User: The target is the bacterial periplasmic divalent cation tolerance protein: MDEARNAKDFGVVWTTLPEEAQARALARAIVEAGLGACVQRQAVRSTYLWQGALCDEAEWLLSIKTVRANFEPLARFIRDHHPYTVPEIVMLPWAASTPDYAQWVLETTRRAELPAANAGSGGASHDS

The starting binder is a nanobody: QWQLVESGGGLVQAGGSLRLSCTASGFTRKIRDMGWYRQTAGNEREWVAWITYNGLTDYADSVKGRFTISRDNAKNTVYLQMNSLKPEDTAVYYCAAMLEAEVRPPARLYWGQGTPVTVSS

The two are predicted to dock like this:
């Protein structure tokens, strides 16, 4: 049985970047590497204390839809290209998902995890 | 005293090429990301290209396939090779740099003085 079908085997990874150009570049690269099926970018305001001062900053949140198995390689990829040495990288596992959406996420991210196996030989694949 | 010094701008005919350079010096922390922006009179600065310390790049749609960003980390220098230039590329081009931060200190862009590029038809 494919355990990747359990909702807990999927999730959203959050990370934030200070500039839109960084967020865009990282989002594109994550999708192209098959580490995430979809990356949503949102402008956010971050409020926090730093060295005794209250800070309020504009940032860009990436919401990365992926499988749990991708967390470690995705986190390494994000750290390699993030301006922060200790960036926010947090995974929120799904409580539930519709089956077709979960299947799409699984299929879209398998290119990063599985060898190029027997795929391509048939060509006629209409999963839906 | 930190500096970002651009060079390589000028006047060029449509279809021509220019290579911009920007050298960073005097920063007290490591430069992680660098990029190029451009600005025409009366408009906000427009992002053009971005490069991370480890070489991940991205480009505005209007310049993809024509412009290439690269960097030499040993020289703290970023380059923009601009090919197949169009009159619409006429602007002042600005180098931008972002310093490495730890967790969530304020991240901000540091800006060069700008180098003008004029593409005549």
């Amino acid at each position: 049985m494919d355990e990747a079908r359990n909702a807990k085997d999927f999730g959203v990874v959050w990370t934030t970047l200070p500039e839109e150009a960084q967020a865009r570049a990282l989002a594109r690269a994550i999708v192209e590497a098959g580490l995430g099926a979809c990356v949503q970018r949102q402008a956010v305001r971050s409020t926090y204390l730093w060295q005794g001062a209250l800070c309020d900053e504009a940032e860009w949140l990436l919401s990365i839809k992926t499988v749990r198995a991708n967390f470690e390689p995705l986190a390494r990829f994000i750290r390699d290209h993030h301006p922060y040495t200790v960036p926010e990288i947090v995974m929120l596992p799904w409580a539930a998902s519709t089956p077709d959406y979960a299947q799409w996420v699984l299929e879209t991210t398998r290119r990063a995890e599985l060898p190029a196996a027997n795929a391509g030989s048939g060509g006629a694949s209409h999963d839906s | 005293q930190w500096q970002l010094v651009e060079s390589g701008g000028g006047l060029v005919q449509a279809g021509g090429s220019l290579r911009l350079s920007c050298t960073a010096s005097g920063f007290t922390r490591k430069i992680r990301d660098m990029g190029w922006y451009r600005q025409t009179a009366g408009n906000e600065r427009e992002w053009v290209a971005w490069i991370t310390y480890n070489g991940l790049t991205d480009y505005a749609d209007s310049v993809k396939g024509r412009f290439t960003i690269s960097r030499d980390n040993a020289k703290n220098t970023v380059y923009l090779q601009m090919n197949s230039l169009k009159p619409e590329d006429t602007a002042v081009y600005y180098c931008a740099a972002m310093l490495e931060a730890e967790v969530r200190p304020p991240a901000r862009l540091y800006w060069g003085q700008g180098t003008p590029v004029t593409v005549s038809s």

How does it sit?

Advisor: All structures and binding changes here are computed, not measured. Numbering is sequential, with no antibody scheme.

CDR2 and nearby framework residues cover the target's helical surface around A21 to A29 and H81, where binder D58 forms salt bridges with target R24 and R28. CDR1 hydrogen-bonds to target Q22 and H82. CDR3 pairs its backbone with the target's P83 to V86 stretch and reaches target Y48 and W50.

Each candidate is compared with the reference, the best design so far.

User: What happens with D33->S and D58->M together?

Advisor: Predicted affinity falls sharply. In the reference, CDR1's D33 hydrogen-bonds to target Q22, and CDR2's D58 pairs with both target arginines. The candidate cannot be placed reliably. Losing those polar links is a plausible cause, but the two changes cannot be separated.

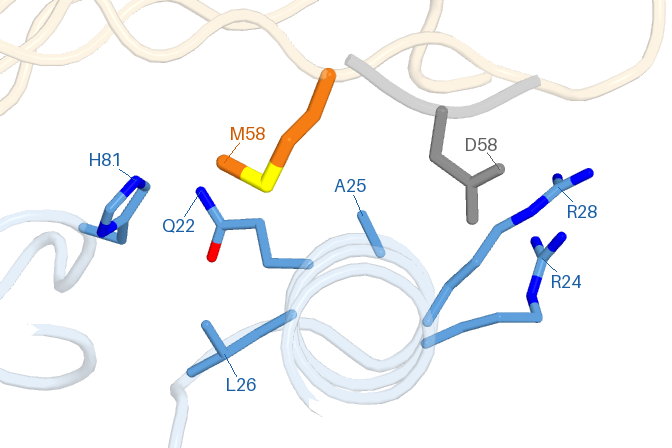
D58->M near target R24, A25 and R28, with the old side chain gray, the new one orange and target residues blue. In every panel, a dashed line is a polar contact in that particular model; the text goes by what most predictions agree on, which may be fewer bonds.

User: And L56->I in CDR2?

Advisor: It ranks worse. Leucine rests against target L26, A29 and H81. Isoleucine trades L26 for target A25 and F77, while binder A107 loses target P18. Both are hydrophobic, so leucine's shape may simply fit better.

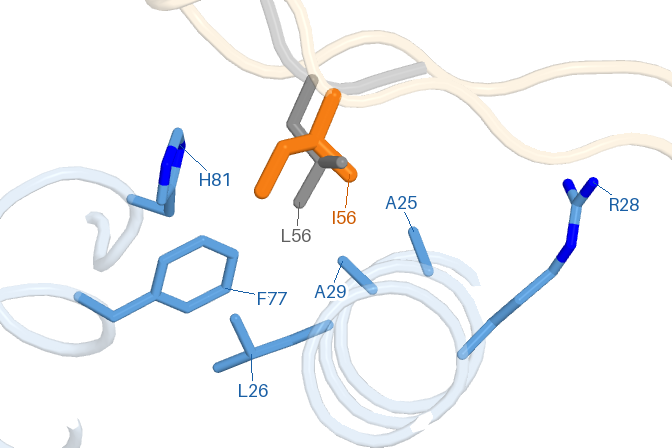
L56->I among target A25, L26, A29, F77 and H81.

User: What about N54->G in the same loop?

Advisor: Predicted affinity is lower. Asparagine hydrogen-bonds to the backbone of target D80, whereas glycine only grazes target D80 and H81. The missing bond probably accounts for the loss.

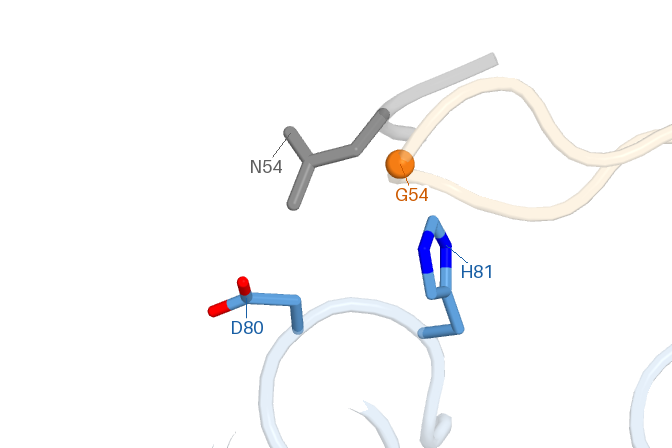
N54->G beside target D80 and H81.

User: How does A107->I in CDR3 fare?

Advisor: It is predicted to weaken binding. Either side chain touches target P18 and Y84, so the contacts leave this unexplained, though room for extra bulk may be limited.

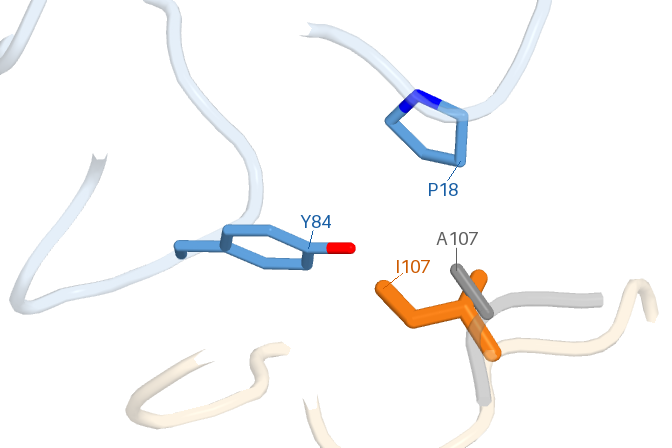
A107->I with target P18 and Y84.

User: What does R32->K do in CDR1?

Advisor: Predicted affinity rises, and this candidate becomes the reference. Lysine keeps arginine's positive charge, its hydrogen bond to the target's H82 backbone and its contact with target P83. Neighboring binder D33 now also nestles against target Q22, so the slimmer side chain may let the loop settle better.

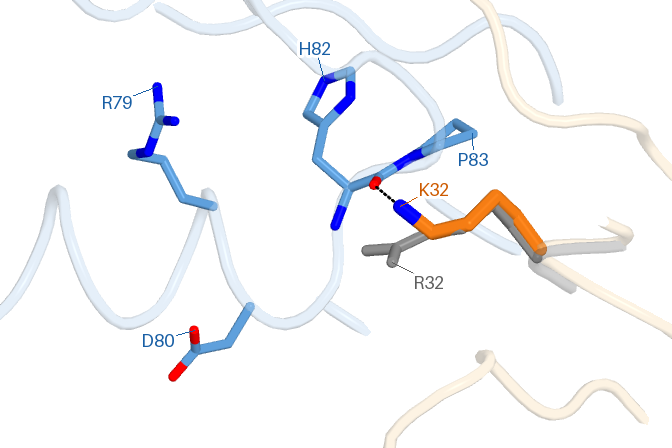
R32->K near target H82 and P83.

User: With K32 in place, what about N54->Y?

Advisor: Predicted affinity decreases. Tyrosine leans on target D80 without asparagine's hydrogen bond, and binder D33 loses its added contact with target Q22. As with glycine, that bond seems to matter, and bulk does not replace it.

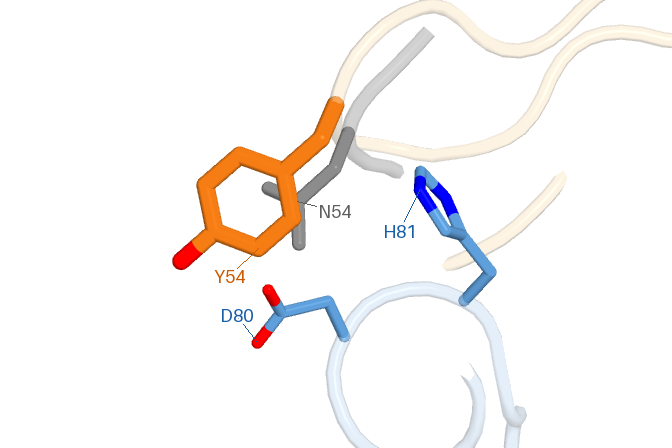
N54->Y beside target D80 and H81.

User: And P106->L in CDR3?

Advisor: Predicted affinity is about the same, so proline stays. Proline touches target E57, while leucine finds no lasting partner. Binder R104 and P105 pick up that contact, but other interactions go, including binder E102's backbone bond to target T85. Gains and losses may cancel.

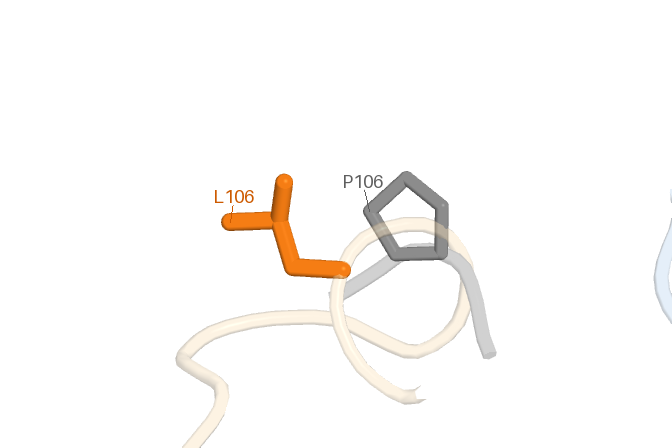
P106->L, with the old binder laid onto the new pose.

User: What comes of Y59->N in CDR2?

Advisor: It ranks about level, and the reference stands. Both residues hydrogen-bond to target R24 through their own backbone, which probably explains why the side chain matters little.

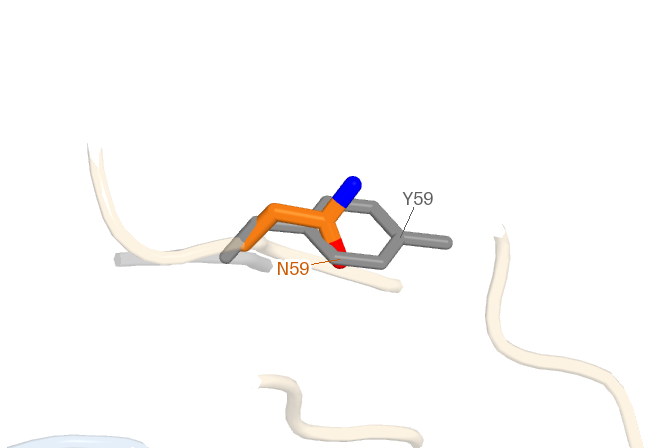
Close-up of the binder's Y59->N change.

User: What about D58->Q next door?

Advisor: Predicted affinity is far lower. Glutamine still lies against target R24 and A25 but, being neutral, loses the salt bridges to target R24 and R28. Binder T52's hydrogen bond to target H81 and binder L56's contact with target L26 also disappear. The negative charge appears to anchor CDR2, consistent with the earlier candidate carrying methionine here.

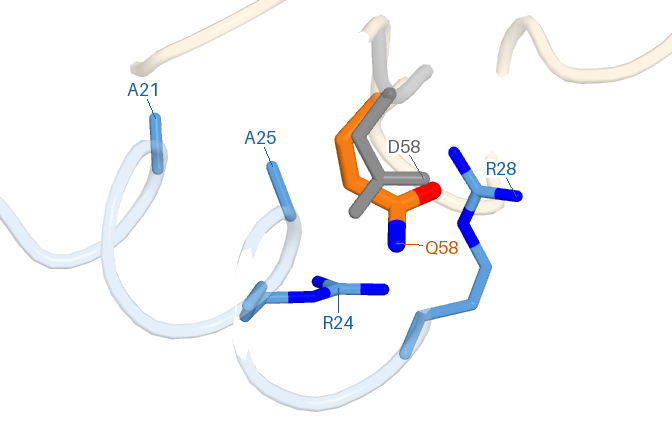
D58->Q with target R24, A25 and R28.

User: How does W50->D in the binder's CDR2 do?

Advisor: It ranks far worse. Tryptophan covers target A21 and Q22, and with aspartate no dependable complex emerges. A small charged group is probably a poor substitute for that broad nonpolar surface.

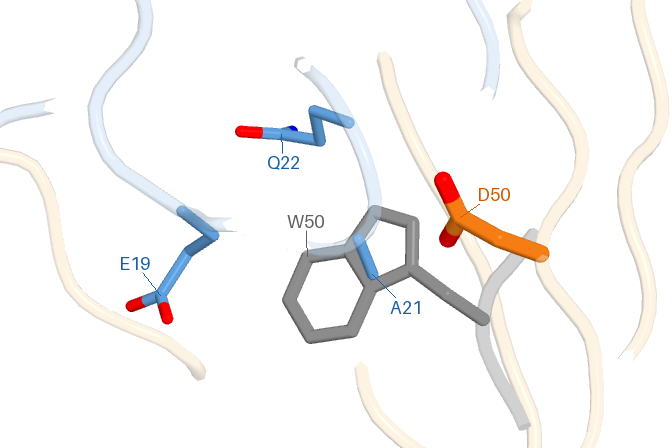
Binder W50->D near target E19, A21 and Q22.

User: And G55->P in CDR2 with L109->M in CDR3?

Advisor: The pair is predicted to weaken binding greatly. Methionine keeps leucine's contact with target E19, and neither residue at binder position 55 steadily touches the target. Nearby, target H81 loses its hydrogen bond with binder T52 and gains one with binder N54's backbone. Rigid proline may distort CDR2, but neither change is tested alone.

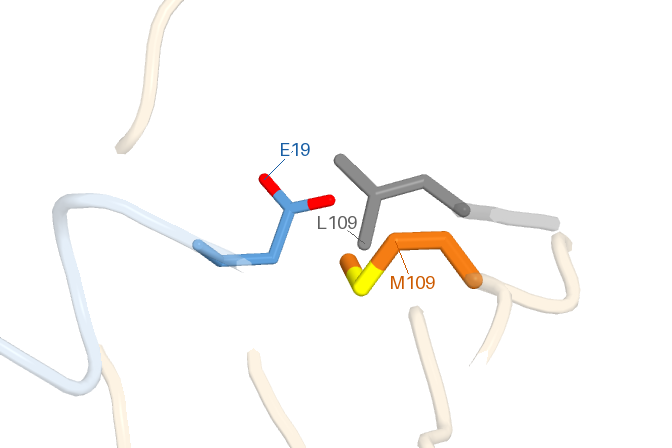
L109->M beside target E19.

User: What about L109->D by itself?

Advisor: Predicted affinity falls steeply. Leucine lies against target E19, while the aspartate candidate has no trustworthy placement. Repulsion between the two acidic side chains is a reasonable guess.

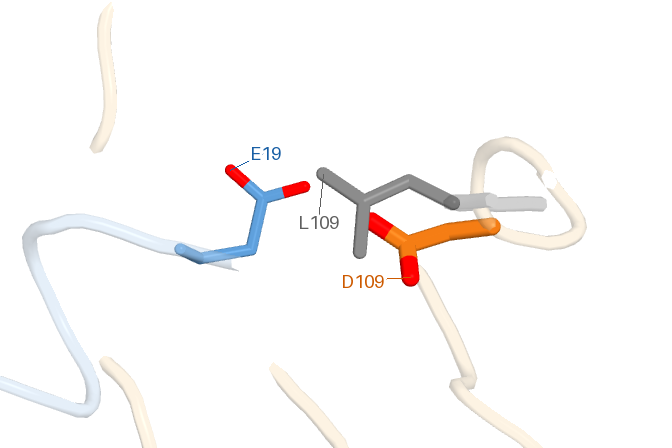
L109->D beside target E19.

User: What does E100->S do in CDR3?

Advisor: Predicted affinity decreases. Glutamate rests on target T85, whereas serine merely brushes target P83, and binder D33 sits less snugly on target Q22. Serine may be too short to maintain the contact.

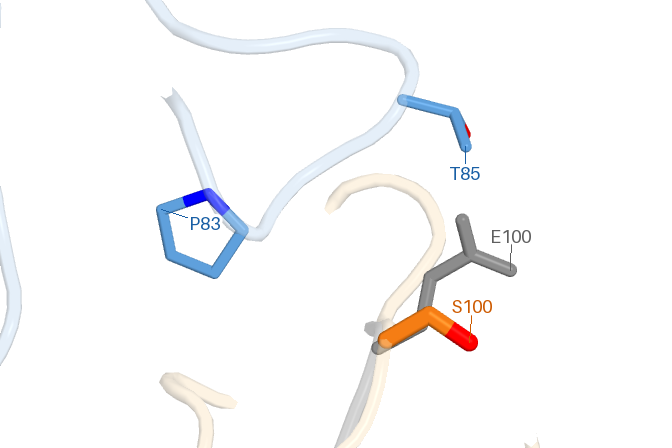
E100->S with target P83 and T85.

User: And binder W50->R?

Advisor: Predicted affinity is much lower. Where tryptophan meets target A21 and Q22, arginine yields no reliable arrangement to inspect. With both charges faring badly, this site seems to prefer a nonpolar side chain.

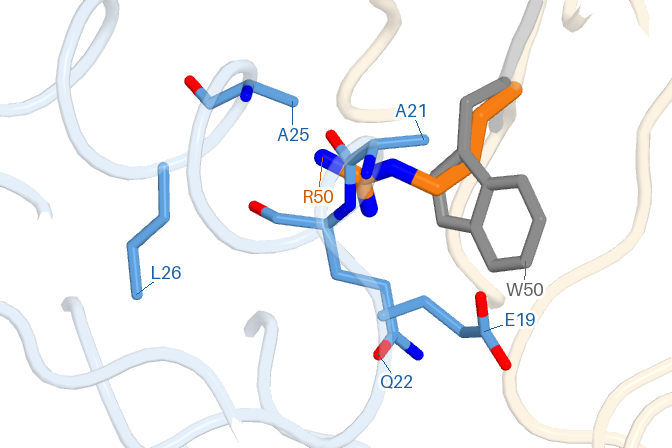
Binder W50->R laid onto the earlier design's pose, near target A21, Q22 and A25.

User: How about P106->E?

Advisor: It is predicted to strengthen binding and joins K32 in the reference. Glutamate gives up proline's contact with target E57 and only skims target W50, but its neighbors shift. Binder R104 leaves target Y48 and hydrogen-bonds to the target's P18 backbone, while binder V103 trades target V86 for Y48. This rearrangement may explain the gain. Removing proline seems insufficient, since leucine brings no benefit.

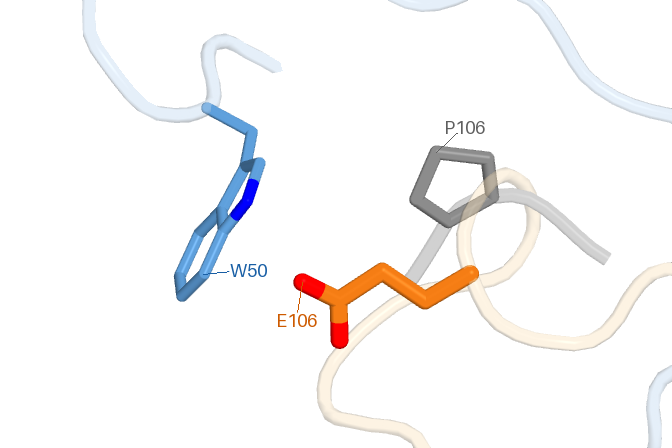
P106->E near target W50, with the old binder laid onto the new pose.

User: What happens with V103->Y in that loop?

Advisor: Predicted affinity is essentially unchanged, so valine stays. Tyrosine keeps the contacts with target Y48 and W50, reaches target Y84 and hydrogen-bonds to target E59. However, binder A101 loses target Y84, and binder R104 loses its bond to target P18, perhaps offsetting those additions.

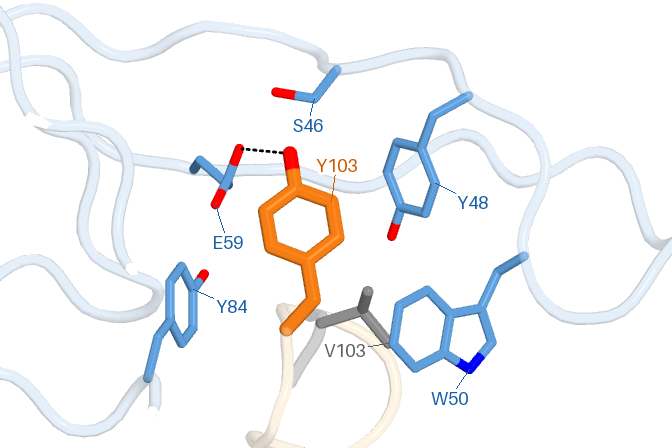
V103->Y among target Y48, W50, E59 and Y84.

User: And binder W50->L together with P105->A?

Advisor: Predicted affinity increases, and both changes enter the reference. Leucine retains tryptophan's contacts with target A21 and Q22 and adds A25, fitting the apparent nonpolar preference. In CDR3, proline's contact with target E57 gives way to a hydrogen bond from alanine's backbone to target Y48. Binder E102 and E106 gain hydrogen bonds to target T85 and W50 respectively, while binder M98 loses target E19. Either change, or both, could be responsible.

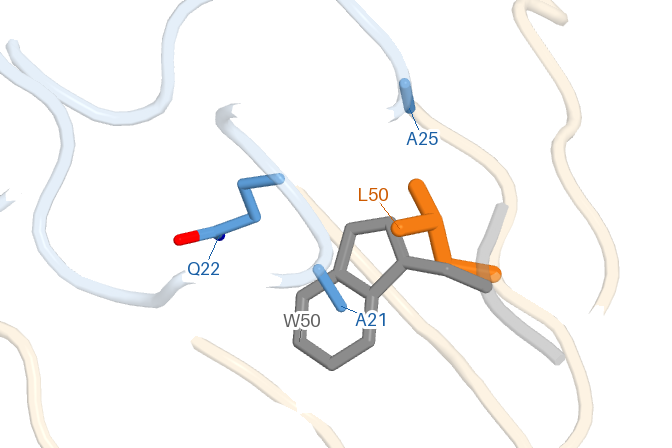
Binder W50->L with target A21, Q22 and A25.

User: Which design is best overall?

Advisor: The one carrying R32->K, W50->L, P105->A and P106->E, whose predicted affinity is far higher than the starting design's and whose interface is modelled with confidence: QWQLVESGGGLVQAGGSLRLSCTASGFTRKIKDMGWYRQTAGNEREWVALITYNGLTDYADSVKGRFTISRDNAKNTVYLQMNSLKPEDTAVYYCAAMLEAEVRAEARLYWGQGTPVTVSS

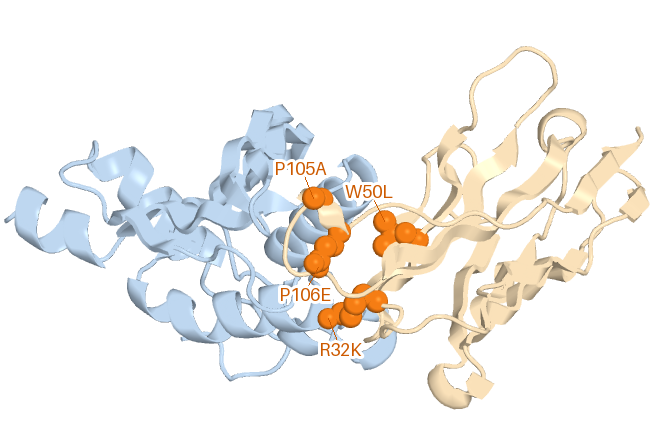
The whole final complex, with the target pale blue, the binder pale orange and side chains that differ from the start as orange spheres.

User: What does this target want from a binder?

Advisor: On the helical surface, the predictions favor a negative charge at binder position 58, facing target R24 and R28, and nonpolar side chains at binder positions 50 and 56, both leucine in the best design. They also favor binder N54 and K32, which hydrogen-bond to the target's backbone at D80 and H82.

In CDR3, the favored design pairs A101's backbone with target P83 and T85, retains the long E100 and small A107, and has glutamate at 106. Its loop engages target Y48 and W50, and its R104 forms a salt bridge with target E19.

The predictions argue against neutralizing binder position 58, charging position 50, putting aspartate at 109 or giving up N54's hydrogen bond. Serine at 33 and proline at 55 are suspect, though neither is isolated. Extra contacts alone do not ensure higher predicted affinity, so each change is best judged alongside what its neighbors gain or lose.